Student: What is the target, and where does the antibody sit on it?

Tutor: It is a DUF4248 domain-containing protein from Bacteroidaceae. The antibody Fv lies across a helix rich in basic side chains, a nearby loop and the target's C-terminal end. Every structure and outcome here comes from prediction rather than measurement, so real binding may differ.

Student: The target sequence is: MKELIEEKKFEMRAYDKVELALLYCPGRSAESALKTLMRWIKQCQPLMQALGGIGYNVRRHRFLRQEVEQIVRHLGEP

The starting antibody is: VH: QVQLQESGPGLVKPSETLSLTCTVSGFSVSAFDWHWVRQAPGKGLEWLGVIHDDGDTDYNTPFTSRLTISVDTSKNQFSLKLSSVTAADTAVYYCARFLAPALDHWGQGTLVTVSS VL: EIVLTQSPDFQSVTPKEKVTITCRASQSVGKALHWYQQKPDQSPKLLIKHRSTLESGIPSRFSGSGSGTDFTLTINSLEAEDAATYYCQQSYTLILTFGQGTKLEIK

A model of the two together, with the target as the first chain:
Amino acid sequence: MKELIEEKKFEMRAYDKVELALLYCPGRSAESALKTLMRWIKQCQPLMQALGGIGYNVRRHRFLRQEVEQIVRHLGEP
Amino acid sequence: QVQLQESGPGLVKPSETLSLTCTVSGFSVSAFDWHWVRQAPGKGLEWLGVIHDDGDTDYNTPFTSRLTISVDTSKNQFSLKLSSVTAADTAVYYCARFLAPALDHWGQGTLVTVSS
Amino acid sequence: EIVLTQSPDFQSVTPKEKVTITCRASQSVGKALHWYQQKPDQSPKLLIKHRSTLESGIPSRFSGSGSGTDFTLTINSLEAEDAATYYCQQSYTLILTFGQGTKLEIK
């Protein structure tokens, strides 16, 4: 039964990488969603340059707020 | 400048394997995800599958048993094989690049006819 | 499997008029809805990505709107060169799907 449902609003904040990946790729396993989001980021050269300019650390398990802002600017809101 | 060009036989006999190659220029085939889409004459677009930059593949459900997508990095190409073809597989086949969130570059398309 | 249903299937249109084409998804696709133009004997061409973002080089008379399950492509002042078939496509799921297409012809 479909009720009146409003689209959930995306919050601009820091996220665990898996958490953000599941927003972009819902219904996927955490591992698959993360792999997919990281692939999209890697393939987008302007985004990689922007992330590098703000000190993005590929080894961390979180995206900082500034990094999420760049991801959303280039890939769109999840 | 990215260019994609499909190539392969235009005629394939029923029950045989349809084999196509997409030659990529302007970028490394290893740098992106690559898709195959087809269009039967007078019909709409049908997504077939993707090969990711790490070699993993995902196929549309009706094709999982018949479709293979692969990459040849030395030739900067990716390929499609569709086994056990019938007349229903007659279509124009397109290769395309995915750059999230959409398919931003398409080849010219190549018609493959399945006929005796 | 997300089914995209476009309306209308075809429309005969007069230049300079406003044209709207709709795409309805069988379940929410968020903003992961894209539009392509295909002219006769040509490959599809990306027009609008992510609901409303125009691809580079696309005229501003094209716009996209909507959310969730209902999306609209608008051509604000139709030109003769816009005669084509238009497809919506979702990328919300791993399996990509296209709408059945909307053909626009010049009256």

Tutor: HC and LC mark the antibody's heavy and light chains, each numbered sequentially rather than by an antibody scheme. Residues without a chain label belong to the target. The starting antibody is the current lead until something beats it.

Student: Is the HC A31R design going to bind the target worse?

Tutor: No, about equally, by prediction. The alanine in CDR-H1 only grazes Q43, and arginine merely brushes Q43 and Q45, while HC D54 loses its salt bridge to R39. The longer side chain finds no firm partner, and the edit is not kept.

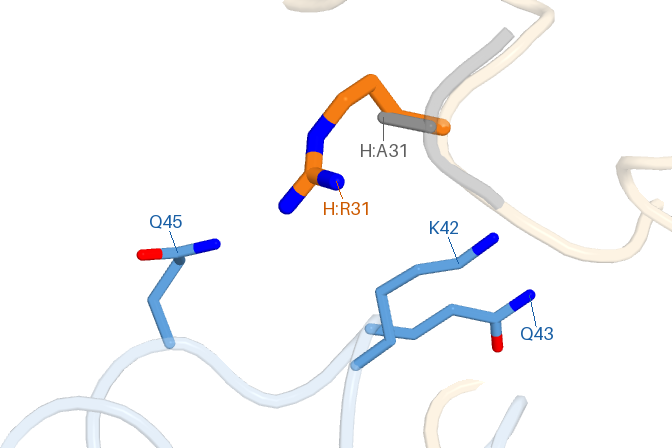
HC A31R, with the old side chain in gray, the new one in orange, and target residues K42, Q43 and Q45 in blue. These views use one predicted model apiece and draw its polar contacts as dashes; the text goes by what most predictions agree on, which may be fewer bonds.

Student: Were the binder to carry HC L99I, how would it fare against the current lead?

Tutor: Likely worse. This CDR-H3 leucine rests against Q43 and C44, whereas isoleucine hardly reaches Q43. HC F98 also leaves W40, and LC H50 loses its hydrogen bond to the E77 backbone. Branching closer to the backbone probably spoils the fit, so leucine stays.

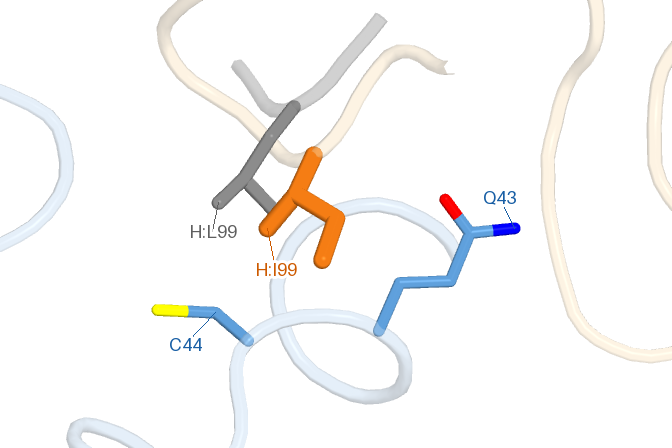
HC L99I beside target Q43 and C44.

Student: Is HC A31N likely to hurt the interaction?

Tutor: No, it probably stays the same. Asparagine skims Q43 just as alanine does, and its amide gains no steady hydrogen bond. The current lead stands.

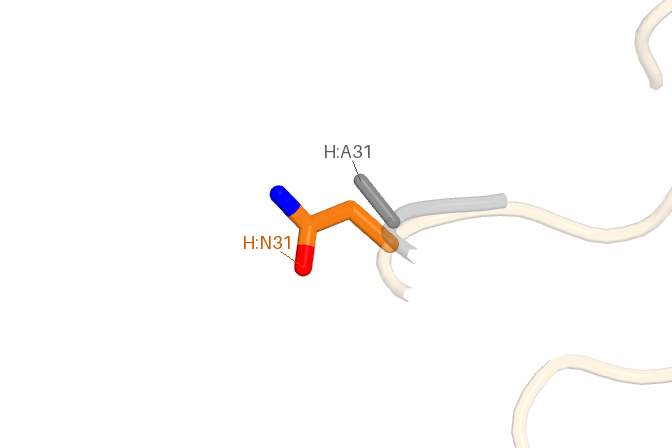
HC A31N, with no target residue near enough to be drawn.

Student: Will HC D54I + HC F98P + LC Y92F bind worse?

Tutor: Yes, it is predicted to be far worse. The original residues provide salt bridges to K35 and R39, packing against W40 and packing against P26, respectively. The variant cannot be placed reliably, so its contacts are unknown. Losing a charge or forcing proline into CDR-H3 could each matter, but neither is isolated.

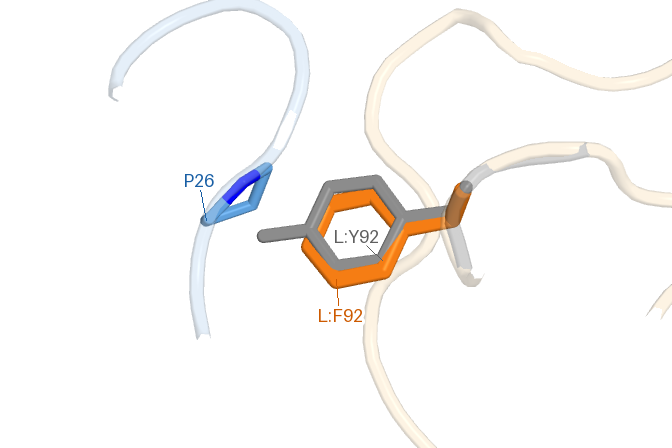
LC Y92F near target P26, with the variant laid onto the earlier design's pose.

Student: How would HC A31H + HC F32T compare with the current lead?

Tutor: Likely far worse. No dependable binding arrangement emerges. In the current lead, the ring of HC F32 lies against Q43, a surface that little threonine may fail to cover. Since HC position 31 tolerates other edits, losing the ring is the likelier cause.

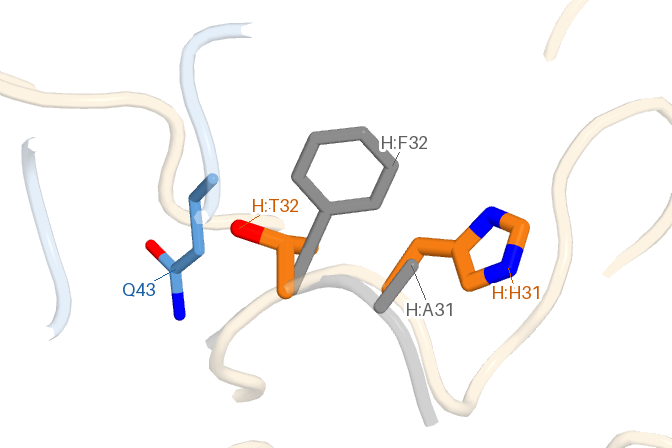
HC A31H + HC F32T beside target Q43.

Student: Could you tell me whether HC D53S + HC F98T + LC G30E is likely to hurt?

Tutor: Yes, it likely hurts a great deal. HC D53 in CDR-H2 pairs with R39 and K42, HC F98 meets W40, and LC G30 in CDR-L1 has no steady partner. The variant's position on the target is too uncertain to show which change matters. None is kept.

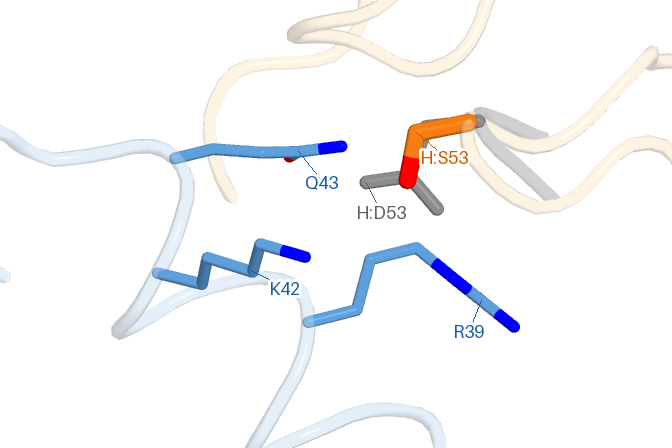
HC D53S with target R39, K42 and Q43.

Student: Is HC D53S + LC G30R + LC L94V going to bind worse?

Tutor: No, the prediction is better, and this becomes the current lead. HC S53 gives up the salt bridges to R39 and K42 but still hydrogen-bonds to Q43, while HC D33 picks up a bridge to R39. LC R30 reaches P78, which glycine does not, and LC V94 sits against R28 as leucine does. The added reach may help, though no edit can be credited alone. Serine's presence here also suggests that HC F98T or LC G30E undermines the previous design.

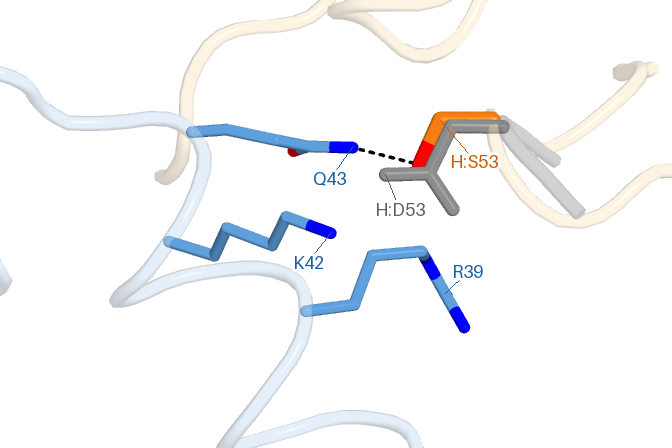
HC D53S facing target R39, K42 and Q43.

Student: Were the binder to carry LC V94Q, how would it fare?

Tutor: Likely on par with the current lead. Glutamine in this CDR-L3 position leans on R28 much as valine does, so the contact seems to accept polar and nonpolar side chains. Valine stays.

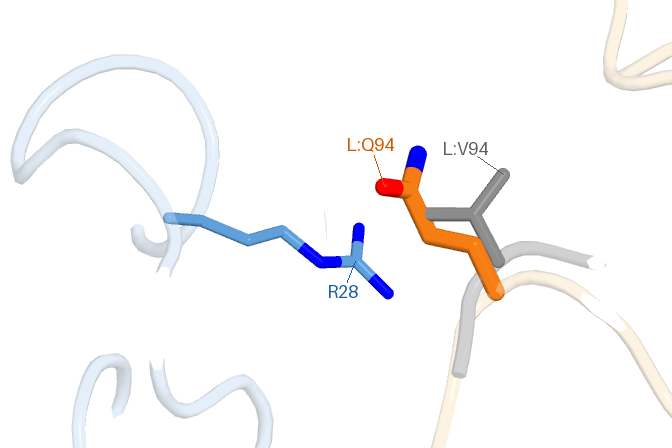
LC V94Q beside target R28.

Student: Is HC D33S + LC H50L likely to harm the interaction?

Tutor: Yes, it likely harms it severely. HC D33 holds R39 by a salt bridge and Q43 by a hydrogen bond. LC H50 in CDR-L2 lies against G76 and E77 and hydrogen-bonds to the E77 backbone. The variant has no trustworthy placement, plausibly because serine lacks the charge and leucine's side chain cannot hydrogen-bond. Both edits are dropped.

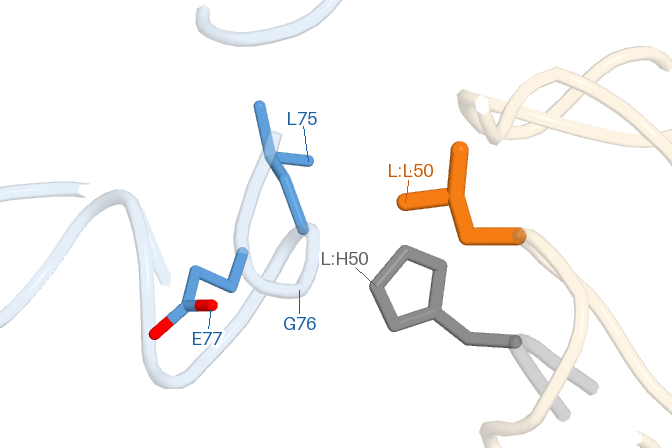
LC H50L with target L75, G76 and E77.

Student: Will HC D54L bind the target worse?

Tutor: Yes, it is expected to bind worse. The CDR-H2 aspartate forms salt bridges with K35 and R39, while leucine makes no lasting contact. This single edit supports keeping a negative charge opposite the basic helix.

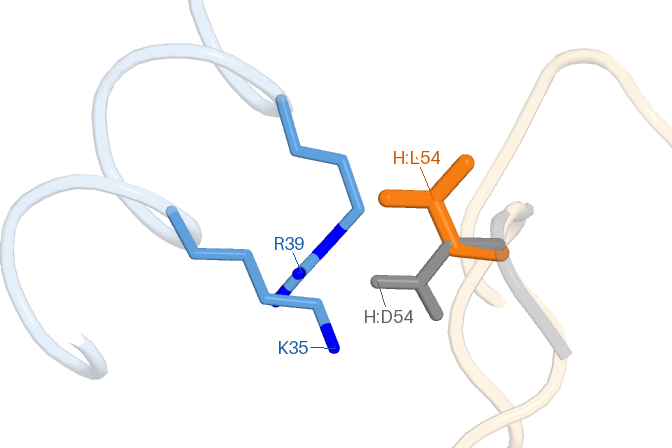
HC D54L near target K35 and R39.

Student: How would the binder fare with HC L99M + LC R30V?

Tutor: Likely far worse than the current lead. Methionine keeps the packing against C44 but loses Q43, and valine trades arginine's contact with P78 for a faint touch on E7. Both chains give something up, so the blame cannot be divided. Neither edit stays.

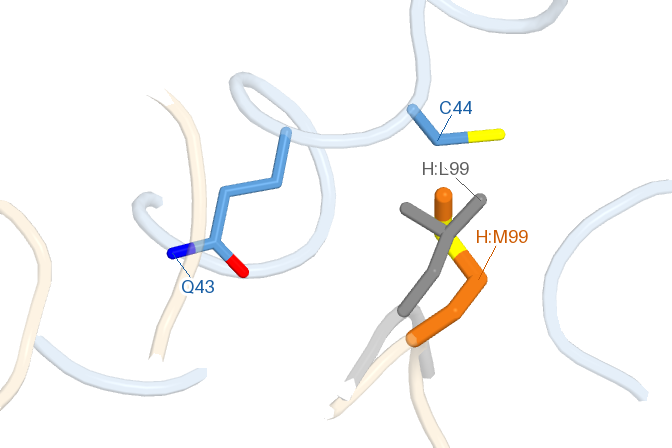
HC L99M beside target Q43 and C44.

Student: Is LC Y92L likely to hurt?

Tutor: No, it should help greatly, and it joins the current lead. Leucine in CDR-L3 keeps tyrosine's packing against P26, and its backbone now hydrogen-bonds to R28. In this setting, the smaller side chain may let the loop settle more favorably against the target.

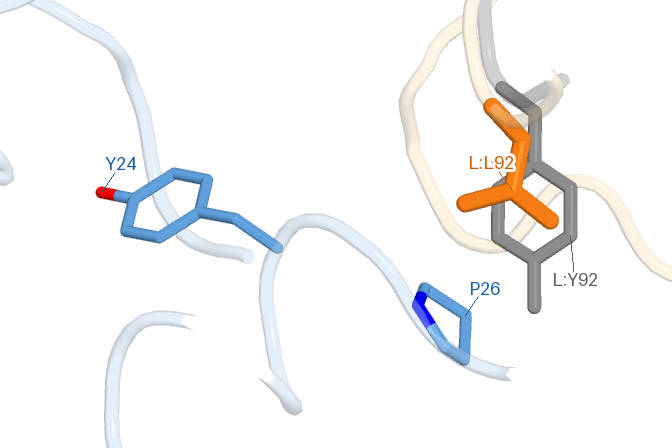
LC Y92L with target Y24 and P26.

Student: Is HC F32E + HC P101E going to bind worse?

Tutor: Yes, far worse in the prediction. HC F32 covers Q43, and HC P101 in CDR-H3 just reaches L75. With the glutamates, no reliable complex is found. Losing the ring or putting an acid near a nonpolar patch might explain it. The current lead is unchanged.

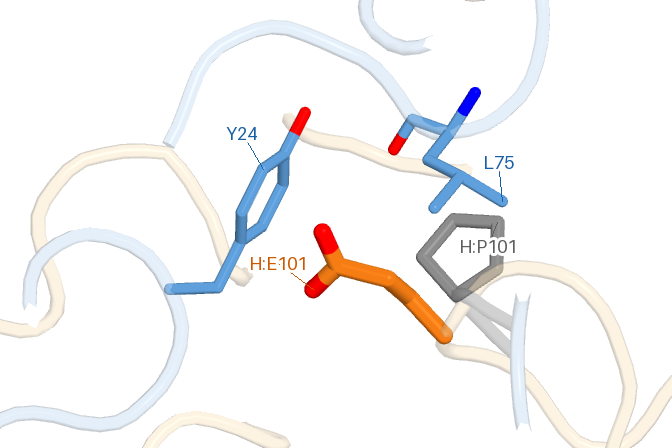
HC P101E near target Y24 and L75, with the variant laid onto the earlier design's pose.

Student: Were it to carry HC P101R + LC L92R, how would it compare?

Tutor: Likely better, and both edits are carried forward. Where proline only grazes L75, HC R101 stretches along Y24, W40 and L75 and hydrogen-bonds to the backbones of L75 and E77. Arginine suits such a site because its long stem and flat tip can pack while it donates hydrogen bonds. LC R92 stays against P26 but loses the backbone bond to R28.

The neighbors adjust too. HC F98 and HC A100 come off W40, LC H50 shifts its hydrogen bond from the E77 backbone to that of L75, and LC R30 gains one to the K8 backbone. HC R101 looks like the main contributor, although the pairing leaves that an inference.

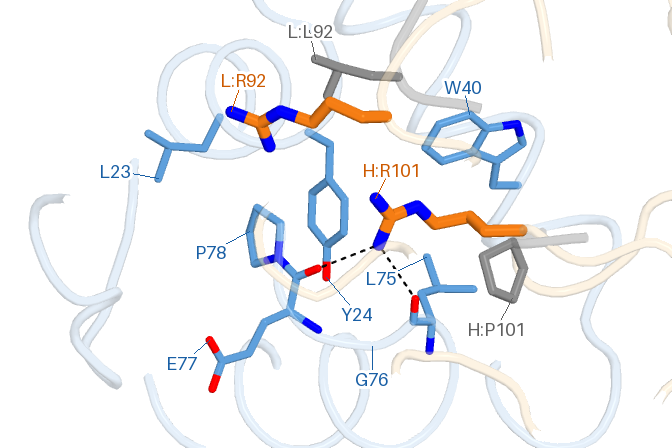
HC P101R + LC L92R among target L23, Y24, W40 and L75 through P78.

Student: Could HC A31S + HC H52L hurt the interaction?

Tutor: It probably stays the same. Serine remains at the fringe of Q43. Leucine in CDR-H2 loses histidine's hydrogen bond to R39 but still presses against that residue, suggesting the bond is dispensable. The edits are not adopted.

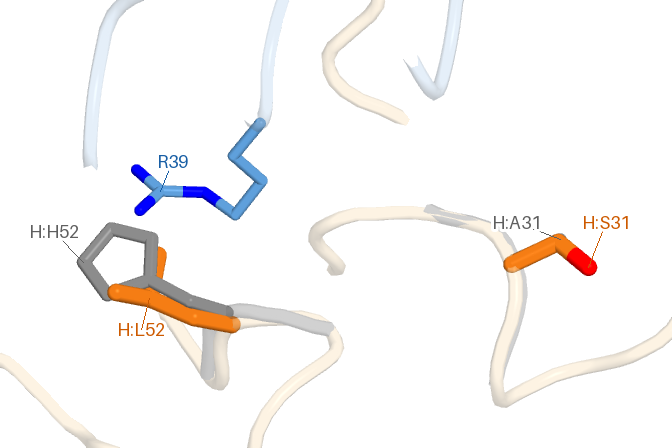
HC A31S + HC H52L with target R39.

Student: Will HC A31N + LC H50A + LC V94W bind worse?

Tutor: Yes, its modelled binding is worse, so it is set aside. Alanine loses histidine's hydrogen bond to the L75 backbone and most of its contact with L75 and G76. The other edited positions remain marginal, near Q43 and R28. HC F98 regains W40, and LC K31 replaces LC R30 in bonding to the P78 backbone, apparently without making up the loss. LC H50A is the likeliest cause, though it is not isolated.

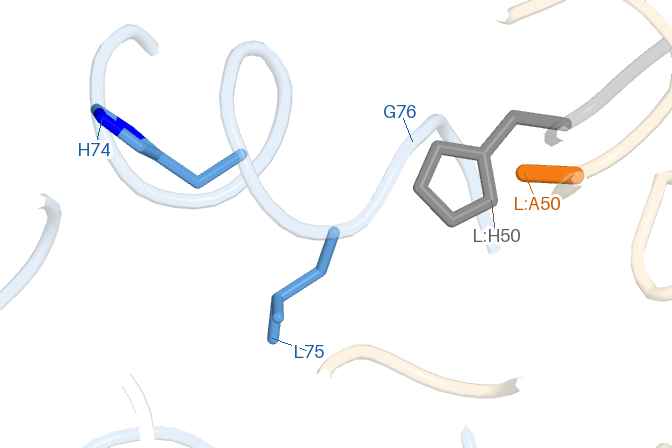
LC H50A beside target H74, L75 and G76.

Student: How would HC F32Y + LC K31R + LC R92Y fare against the current lead?

Tutor: Likely on par, so nothing is carried forward. HC Y32 still offers Q43 a ring, LC R31 preserves the salt bridge to E77, and LC Y92 still meets P26. LC H50 adds a hydrogen bond to the G76 backbone without evident benefit. The contacts do not explain why tyrosine at LC position 92 seems acceptable here when it trails leucine so clearly earlier.

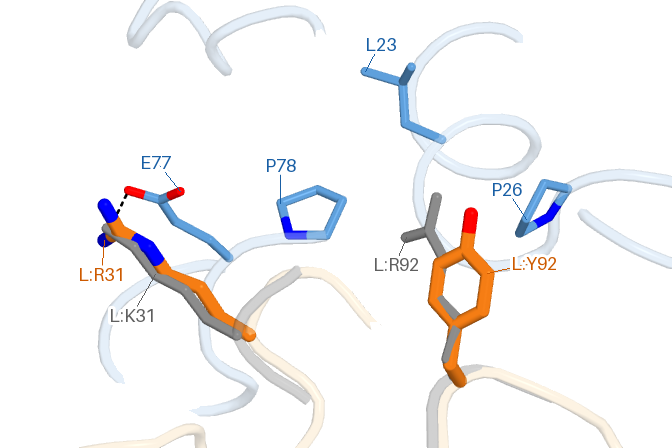
LC K31R + LC R92Y with target L23, P26, E77 and P78.

Student: Is HC A31T + HC H52D + HC R101W likely to hurt?

Tutor: Yes, it likely hurts badly. Tryptophan keeps Y24, W40 and the bond to the L75 backbone, but loses arginine's packing against L75 and its bond to the E77 backbone. HC L99 also leaves C44, and contacts around LC K31 and LC H50 rearrange. There are gains, including a backbone hydrogen bond from HC T31 to Q43 and a salt bridge from HC D52 to R39, so new contacts alone do not guarantee improvement. Replacing arginine is a plausible cause, but the other edits may contribute.

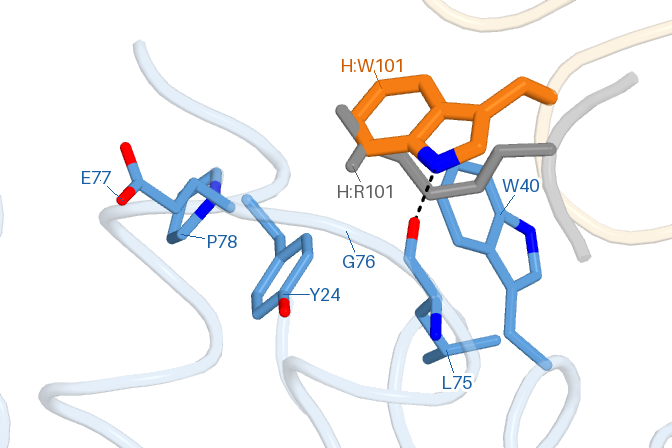
HC R101W among target Y24, W40 and L75 through P78.

Student: Which design comes out best overall?

Tutor: The one carrying HC D53S + HC P101R + LC G30R + LC Y92R + LC L94V relative to the start. It is predicted to bind far better than the starting antibody, with a confidently modelled interface.

Its sequence is: VH: QVQLQESGPGLVKPSETLSLTCTVSGFSVSAFDWHWVRQAPGKGLEWLGVIHSDGDTDYNTPFTSRLTISVDTSKNQFSLKLSSVTAADTAVYYCARFLARALDHWGQGTLVTVSS VL: EIVLTQSPDFQSVTPKEKVTITCRASQSVRKALHWYQQKPDQSPKLLIKHRSTLESGIPSRFSGSGSGTDFTLTINSLEAEDAATYYCQQSRTVILTFGQGTKLEIK

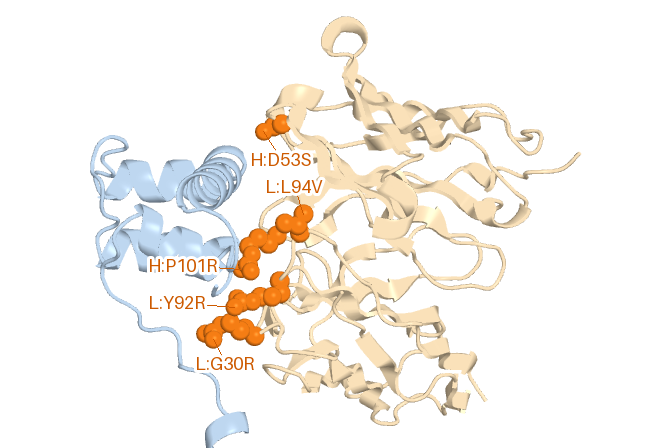
The whole final complex, with the target in pale blue, the binder in pale orange, and side chains that differ from the start as orange spheres.

Student: What does this target want from a binder?

Tutor: The predictions favor acids facing the basic helix, with HC D33 and HC D54 at R39 and HC D56 at K35. Around Q43, they favor an aromatic ring at HC position 32 and leucine at HC position 99, while serine suffices at HC position 53.

They also favor arginine at HC position 101, spanning Y24, W40 and L75 and bonding to the target's backbone. LC H50 adds packing and a hydrogen bond nearby, a positive side chain at LC position 31 pairs with E77, and LC R30 reaches E7, K8 and P78. LC position 92 needs to rest against P26: leucine gives the clearest single-edit gain, though the best design has arginine. HC position 31 and LC position 94 appear permissive.

The predictions argue against removing the acids at HC positions 33 and 54 or reshaping HC L99. Less certainly, because those edits come in groups, they disfavor losing the ring at HC position 32, HC position 98 or LC position 50, and replacing the arginines at HC position 101 and LC position 30.